Client: The target is a DUF3253 domain-containing protein from Acidobacteriaceae: MKREESTIRATILHLLKQRGEGKTICPSEVARAIAGDTRSDWEPWMEPIRNVAAGMADEGRLQITQRGHPVNAATAKGPIRLRLP

The starting antibody Fv, numbered sequentially along each chain, is: VH: EVQLQESGPSLVKPSQTLSLTCSVTGDSVSEFLFSWIRKFPGNKLEYMGYILELGITKYHPSLKSRISITRDTSKNQYYLQLNSVTTEDTATYYCARGNPEYWGQGTSVTVSS VL: DIVLTQSPATLSVTPGDSVSLSCRASQSINDLLHWYQQKSHESPRLLIKYASTRMSGIPSRFSGSGSGTDFTLSINSVETEDFGMYFCQQNRQRPLTFGGGTKLEIK

Predicted complex (target, then binder):
Amino acid sequence: MKREESTIRATILHLLKQRGEGKTICPSEVARAIAGDTRSDWEPWMEPIRNVAAGMADEGRLQITQRGHPVNAATAKGPIRLRLP
Amino acid sequence: EVQLQESGPSLVKPSQTLSLTCSVTGDSVSEFLFSWIRKFPGNKLEYMGYILELGITKYHPSLKSRISITRDTSKNQYYLQLNSVTTEDTATYYCARGNPEYWGQGTSVTVSS
Amino acid sequence: DIVLTQSPATLSVTPGDSVSLSCRASQSINDLLHWYQQKSHESPRLLIKYASTRMSGIPSRFSGSGSGTDFTLSINSVETEDFGMYFCQQNRQRPLTFGGGTKLEIK
């Protein structure tokens, strides 16, 4: 759990740095970066990634967005994107 | 538990640069979002800007020509520089982390001749 | 900029009273609204995040509600340690902004 969370946080920040300031990534990009491109390997990572991202947003380290706007991950419905604050 | 402490001058003359330090204990200055917030006389709060884990800074638009937020990870400190101050910059200055959830005690700065 | 308007500016109450503090946003901020308490000679303390989520260690007499533009902080049965300033803050859009505050004071 702690090792998974640390891996997820590091991967999120790494991808956002590569993508550039003001750009977004989706949770499935994070999952693929961790587990590779095979769906059965990366798909189980989706819920842990959303949970870690929500925690990072609670700490002000990340924004969860929909349609270019920050949202509350706990109440948001539908696809989300991740962005630096 | 994380703790933040501001330090710096309590009196600055107009046109000078205000320089403040936030000393952070309990967590790394490089692993979270750290901000500066000030409270003017009359209880108005202004979110001045922040520095992210990756070192990227964002500033309030009204301040961006005069403000700089930097950090020193070896000292676990981050800094505010505010250039060309006027009496309107008189305020209590807080360093803070997160939403912010954690606040320093605040330091009172008067800008006066 | 998103303007947050808090009302009333001052609430004078007796311990044991229940009160509601209002924060209105100039445009929708969904639920990205936080409430802070600041007592005299202290730094602000985060009470409620995301309009309604109470922070750990905050007494259950504090609750928040609202979404969009209208938000309420409620205190059931005010205690003597509750007197001080209350601020709302939005995290929807830069620049991040605070309301002007409500002073809760003893009658």
């Amino acid at each position: 759990m702690k090792r998974e969370e640390s891996t997820i946080r590091a991967t999120i920040l790494h991808l956002l740095k590569q993508r550039g300031e003001g750009k977004t990534i989706c949770p499935s990009e994070v999952a693929r970066a961790i587990a590779g491109d095979t769906r059965s390997d990366w798909e189980p990572w989706m819920e842990p990634i959303r949970n870690v991202a929500a925690g990072m947003a609670d700490e002000g380290r990340l924004q969860i967005t929909q349609r270019g706007h920050p949202v509350n991950a706990a109440t948001a419905k539908g696809p989300i994107r991740l962005r630096l604050p | 538990e994380v703790q933040l402490q501001e330090s710096g001058p309590s009196l600055v003359k107009p046109s000078q640069t205000l320089s403040l330090t936030c000393s952070v204990t309990g967590d790394s200055v490089s692993e979270f979002l750290f901000s500066w917030i000030r409270k003017f006389p009359g209880n108005k709060l202004e979110y001045m800007g922040y520095i992210l884990e990756l070192g990227i800074t964002k500033y309030h638009p009204s301040l961006k020509s005069r403000i700089s937020i930097t950090r020193d990870t070896s000292k676990n400190q981050y800094y505010l520089q505010l250039n060309s101050v006027t009496t309107e910059d008189t305020a209590t200055y807080y360093c803070a982390r997160g939403n912010p959830e954690y606040w320093g005690q605040g330091t009172s700065v008067t800008v006066s001749s | 900029d998103i303007v947050l308007t808090q009302s009333p500016a001052t609430l004078s109450v007796t311990p044991g009273d229940s009160v509601s503090l209002s924060c209105r946003a100039s445009q929708s901020i969904n639920d990205l609204l936080h409430w802070y308490q600041q007592k005299s000679h202290e730094s602000p303390r985060l009470l409620i995040k995301y309009a309604s989520t109470r922070m750990s260690g905050i007494p259950s007499r504090f609750s928040g509600s609202g979404s969009g533009t209208d938000f309420t902080l409620s205190i059931n049965s005010v205690e003597t340690e509750d007197f001080g300033m209350y601020f709302c803050q939005q995290n929807r859009q830069r620049p991040l902004t605070f309301g002007g505050g409500t002073k809760l004071e003893i009658k």

Consultant: All structures and binding changes here are computed predictions, not laboratory measurements.

Client: How does heavy-chain L33->F affect recognition of the target?

Consultant: Predicted recognition suffers badly. The leucine rests against target G60 and P85, while the variant has no reliable binding position. The ring may be too bulky for that space.

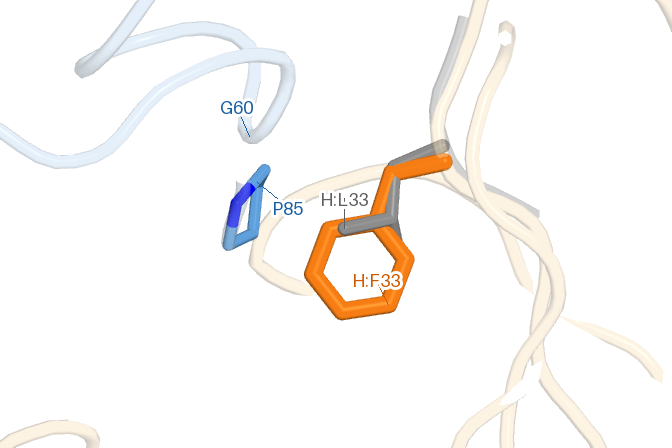
Heavy-chain L33->F beside target G60 and P85, with the old side chain gray, the new one orange and target residues blue. The close-ups each come from a single predicted structure, whose polar contacts are dashed; some don't hold up in repeat predictions, and the text doesn't count them.

Client: Does heavy-chain L33->R + light-chain K49->E lose affinity?

Consultant: Yes, predicted affinity falls sharply, and no clear docking emerges. One swap puts a charge where leucine meets target G60 and P85; the other turns a salt bridge with target D58 into likely repulsion. Either could be responsible.

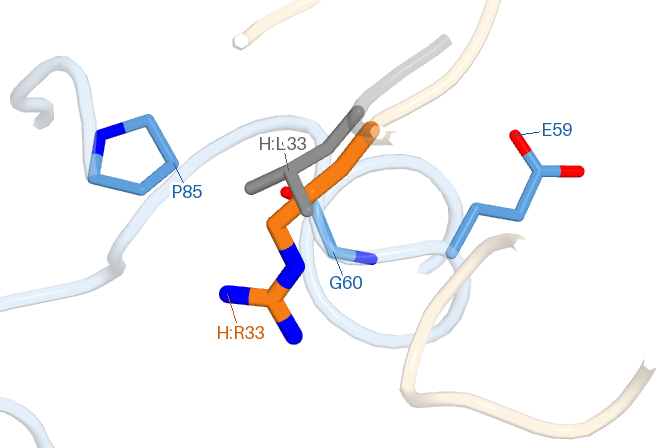
Heavy-chain L33->R, overlaid on the earlier pose, with target E59, G60 and P85.

Client: With heavy-chain L54->R + light-chain N30->K + light-chain D31->E, would the complex be more or less stable?

Consultant: Much less stable, by prediction, with no dependable arrangement. Originally, heavy-chain L54 lies against target K17 and L84, light-chain D31 hydrogen-bonds to target N72, and light-chain N30 has no lasting contact. Arginine might repel the target lysine, but the swaps cannot be separated.

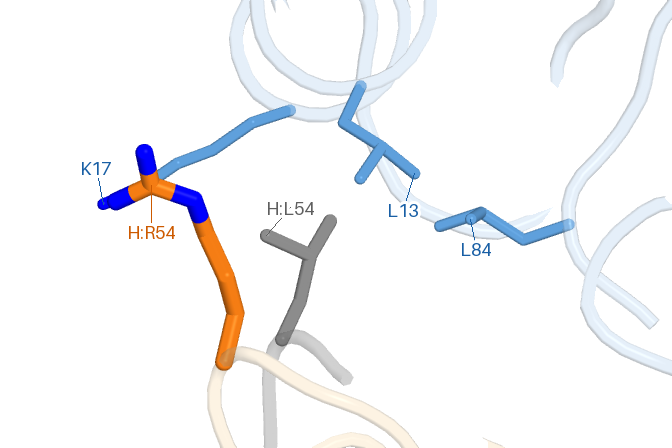
Heavy-chain L54->R, overlaid on the earlier pose, with target L13, K17 and L84.

Client: Would light-chain N91->L be preferred over the starting design?

Consultant: No, the start is predicted to bind far better. The asparagine has no persistent target contact, and leucine only grazes target P70, so the contacts don't explain the loss.

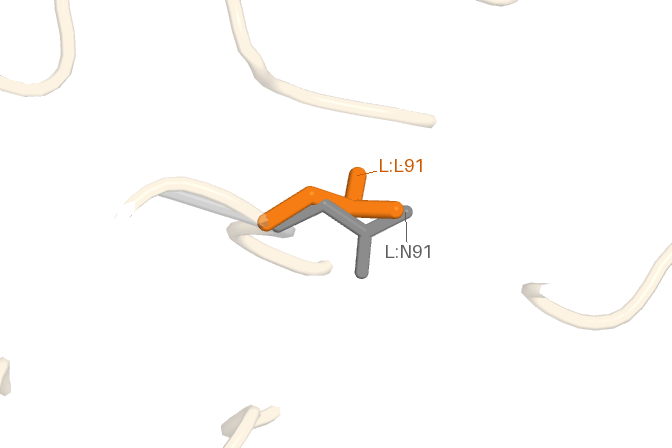
Light-chain N91->L, with no target residue near enough to draw.

Client: If built, would heavy-chain E31->N + heavy-chain L52->Q + light-chain R92->Y beat the start?

Consultant: Probably not; they are predicted to be even, so the start stays. Heavy-chain 31 still hydrogen-bonds to target R61 through its backbone, while Q52 loosens the packing against target P85. Light-chain R92 leans on target H69 and bonds to the P70 backbone; tyrosine instead bonds to H69 and leans on P70. Light-chain N30 picks up a bond to that backbone, and heavy-chain K58 loses its packing against target E21. These shifts may cancel out.

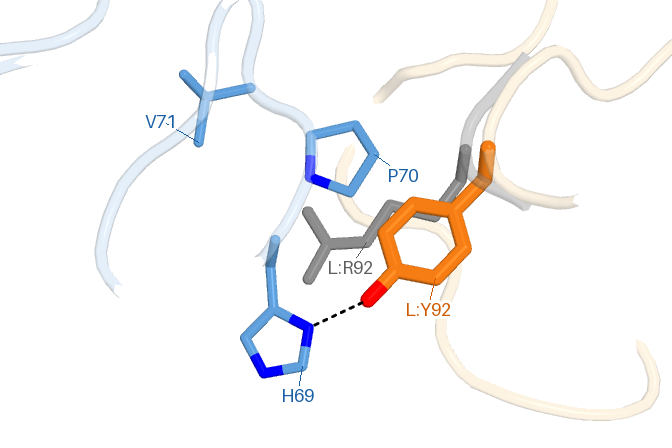
Light-chain R92->Y with target H69, P70 and V71.

Client: What does heavy-chain L52->T + heavy-chain E53->D do to recognition?

Consultant: Modelled recognition is far worse, and the binder's placement becomes uncertain. Beforehand, L52 touches target P85, while E53 touches target L13 and forms a salt bridge with target R61. Aspartate keeps the charge, but both replacements are shorter and may not reach.

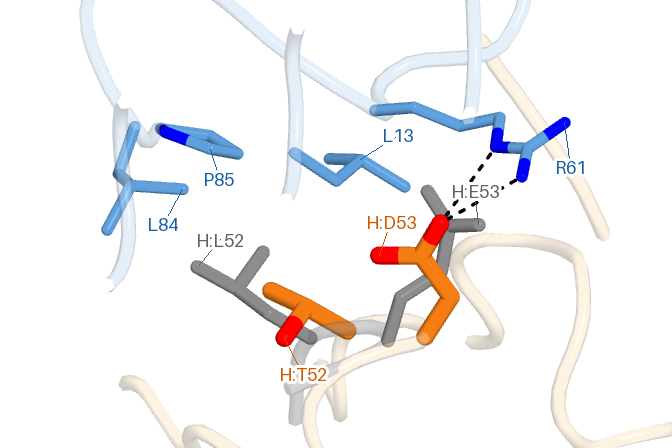
Heavy-chain L52->T + E53->D with target L13, R61, L84 and P85.

Client: Does heavy-chain L54->Y cost affinity?

Consultant: No, it gains predicted affinity and becomes the best design so far. Leucine contacts target K17 and L84; tyrosine settles against target L13, and its backbone hydrogen-bonds to K17. The larger ring plausibly covers more of the nonpolar surface on this target helix.

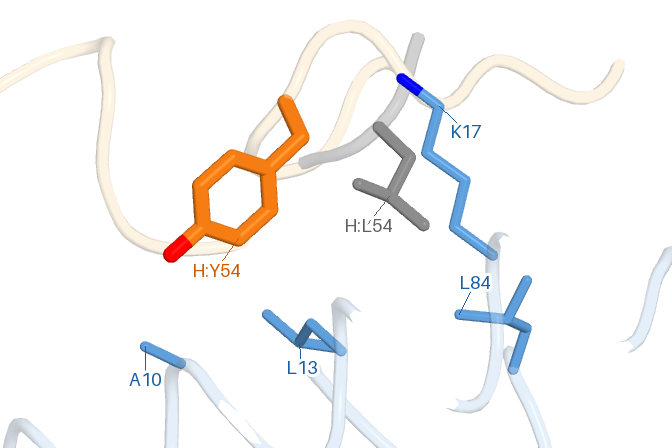
Heavy-chain L54->Y with target A10, L13, K17 and L84.

Client: Would adding heavy-chain L33->I + light-chain N91->E + light-chain R94->T make that complex more or less stable?

Consultant: Far less stable in the prediction, with no trustworthy docking. In the best design so far, heavy-chain L33 meets target G60 and P85, and light-chain N91 brushes target P70. Light-chain R94, though near the like-charged target R83, bonds to the backbone of target L84 and P85. Threonine probably cannot span that distance, but any of the swaps could contribute.

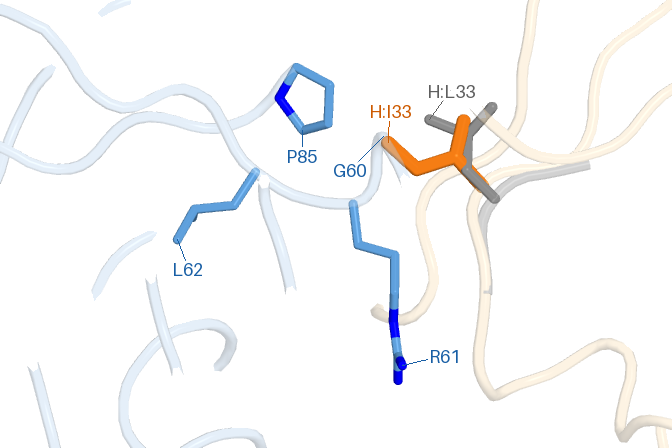
Heavy-chain L33->I, overlaid on the earlier pose, with target G60, R61, L62 and P85.

Client: Would heavy-chain L33->T alone be preferred over the best design so far?

Consultant: No, predicted binding is far better with leucine. Threonine trades packing against target G60 and P85 for a hydrogen bond to the G60 backbone. New bonds also form to target A57, D58 and T75, but heavy-chain L52 loses contact with target R61, and heavy-chain Y54 and I56 lose interactions with target K17. Extra hydrogen bonds apparently cannot replace leucine's fit.

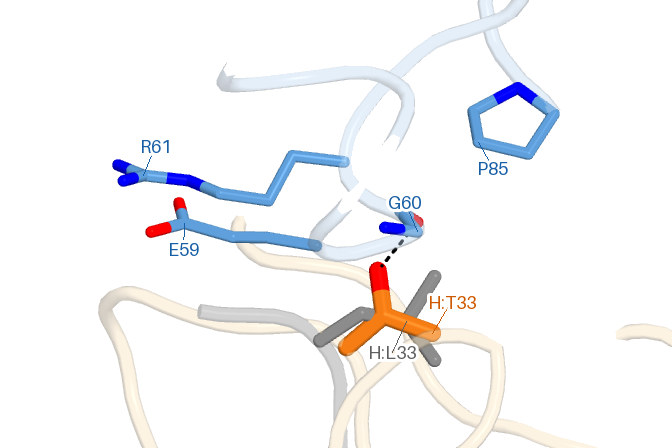
Heavy-chain L33->T with target E59, G60, R61 and P85.

Client: Assuming heavy-chain E31->D + L52->M + N99->K were built, would it beat the best design so far?

Consultant: Most likely, yes; predicted binding improves, and all three swaps carry forward. K99 keeps the asparagine's bond to the backbone of target D58 and adds a salt bridge to its side chain. M52 lies against target R61 and P85 as leucine does, while D31 gives up a faint contact with R61. Heavy-chain L33 shifts from target G60 to R61, and light-chain L32 gains target N72. The new charge pair is a plausible cause, though this round doesn't isolate it.

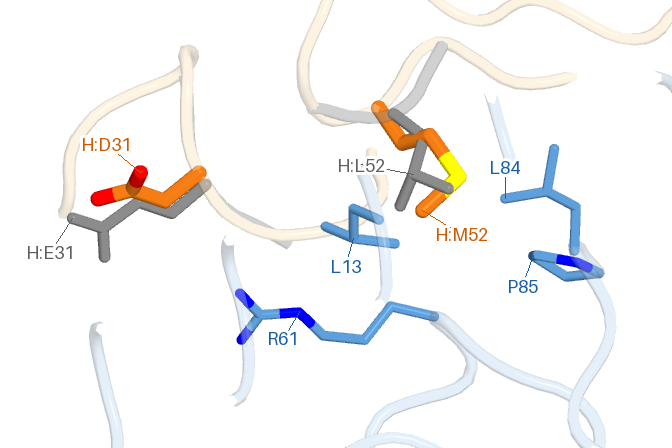
Heavy-chain E31->D + L52->M with target L13, R61, L84 and P85.

Client: Can you explain the effect of heavy-chain Y50->F + Y54->L on recognition?

Consultant: Predicted recognition improves, making this the best design so far. Lacking the hydroxyl, F50 loses a bond to the backbone of target P85 but still rests against that residue. Y54 touches target L13 and K17; the restored leucine touches both plus H14, and its backbone bonds to K17. Light-chain R94 gains a salt bridge with target E21, and light-chain R92 moves its packing from target H69 to P70, while some packing at target V71 and P85 disappears. Since tyrosine beats leucine in the earlier round, either the preference at 54 depends on its neighbours or F50 outweighs a cost there.

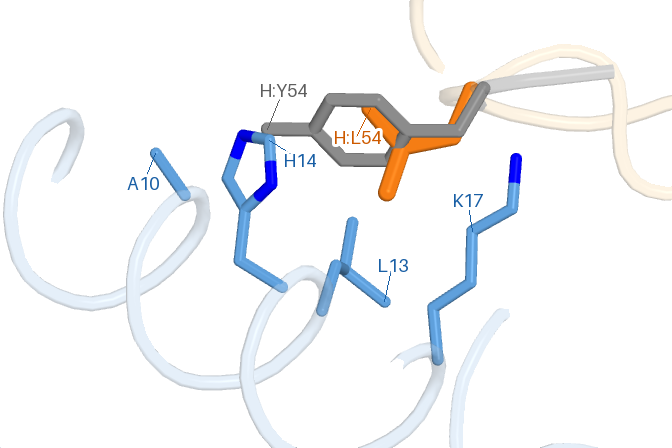
Heavy-chain Y54->L with target A10, L13, H14 and K17.

Client: Does light-chain R94->N lose affinity?

Consultant: No, predicted affinity is about the same, and arginine stays. It pairs with target E21 and bonds to the backbone of target P85, whereas asparagine merely skims P85. New contacts may compensate: heavy-chain L33 and K58 reach target P85, and light-chain L32 reaches target V71.

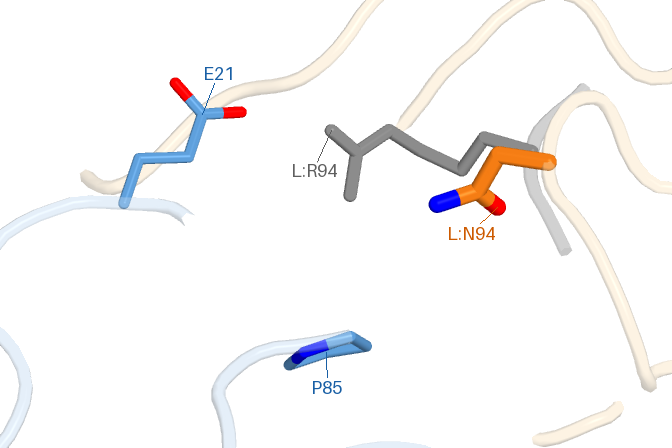
Light-chain R94->N with target E21 and P85.

Client: If heavy-chain F32->L + I56->P went in, would the complex be more or less stable?

Consultant: It is expected to be much less stable, with no well-defined binding mode. F32 covers target E59 and R61, and I56 covers target K17 and L84. Losing the ring could weaken packing, or proline could distort its loop.

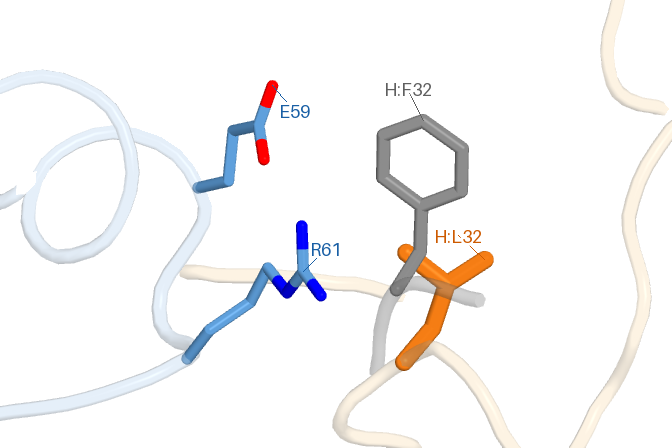
Heavy-chain F32->L with target E59 and R61.

Client: Would light-chain D31->F + Y50->V be preferred for engaging the target?

Consultant: No, the best design so far is predicted to bind far better. Both original residues sit against target N72, with D31 hydrogen-bonding to it and Y50 to the backbone of target A57. Phenylalanine contacts target P70 and V71 instead, and valine makes no lasting contact. Despite gains at target L13 and Q63, some heavy-chain packing at target E59, L84 and P85 is lost. Neither new side chain can hydrogen-bond, which may matter here.

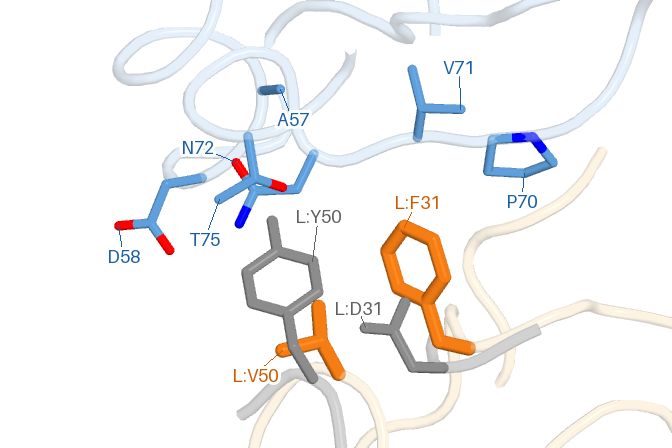
Light-chain D31->F + Y50->V with target A57, D58, P70, V71, N72 and T75.

Client: If built, would heavy-chain I56->R beat the best design so far?

Consultant: Probably not; it is predicted to fall far short. Isoleucine touches target K17 and L84. Arginine keeps L84, forms a salt bridge with target E21 and bonds to the backbone of target P85. However, it leaves K17, while heavy-chain K58 stops packing against target E21 and heavy-chain L33 against target R61. Even with added light-chain contacts at target H69 and V71, the lost packing may count for more.

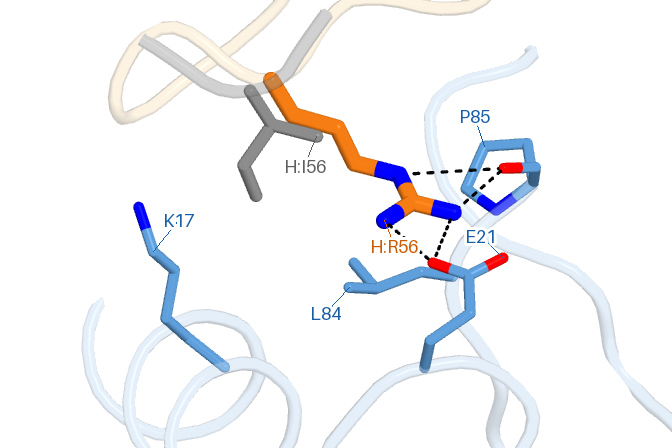
Heavy-chain I56->R with target K17, E21, L84 and P85.

Client: Which design is best overall?

Consultant: The one with heavy-chain E31->D + Y50->F + L52->M + N99->K, leucine restored at heavy-chain 54, and an unchanged light chain. It is predicted to bind far better than the start, with a confidently modelled interface: VH: EVQLQESGPSLVKPSQTLSLTCSVTGDSVSDFLFSWIRKFPGNKLEYMGFIMELGITKYHPSLKSRISITRDTSKNQYYLQLNSVTTEDTATYYCARGKPEYWGQGTSVTVSS VL: DIVLTQSPATLSVTPGDSVSLSCRASQSINDLLHWYQQKSHESPRLLIKYASTRMSGIPSRFSGSGSGTDFTLSINSVETEDFGMYFCQQNRQRPLTFGGGTKLEIK

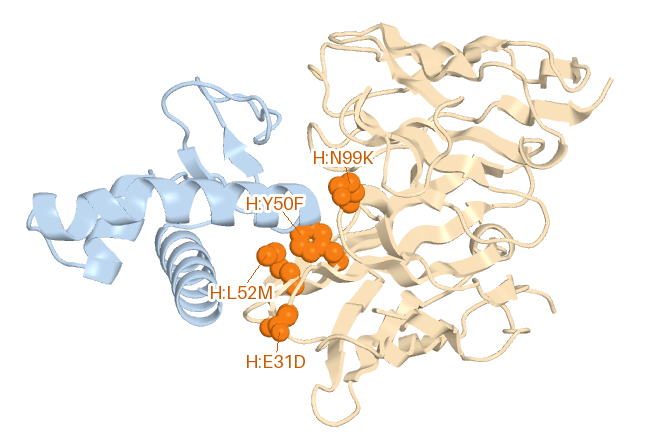
The final complex, with the target pale blue, the binder pale orange and side chains that differ from the start as orange spheres.

Client: What does this target want from a binder?

Consultant: The predictions favor nonpolar heavy-chain side chains over target L13, K17, R61, L84 and P85, supplied by F32, L33, F50, M52, I56 and leucine or tyrosine at 54. Matching charges surround them: heavy-chain E53 with target R61, heavy-chain K58 with target E21, and heavy-chain K99 and light-chain K49 with target D58. Light-chain D31 and Y50 provide hydrogen bonds at target N72 and A57. Many of these preferences rest on grouped swaps or contacts alone, and heavy-chain 31 and light-chain 92 and 94 appear more tolerant.

The clearest things to avoid are phenylalanine or threonine at heavy-chain 33, arginine at heavy-chain 56 and leucine at light-chain 91. At those two heavy-chain positions, the predictions favor a well-fitting aliphatic side chain even when a replacement offers new polar contacts.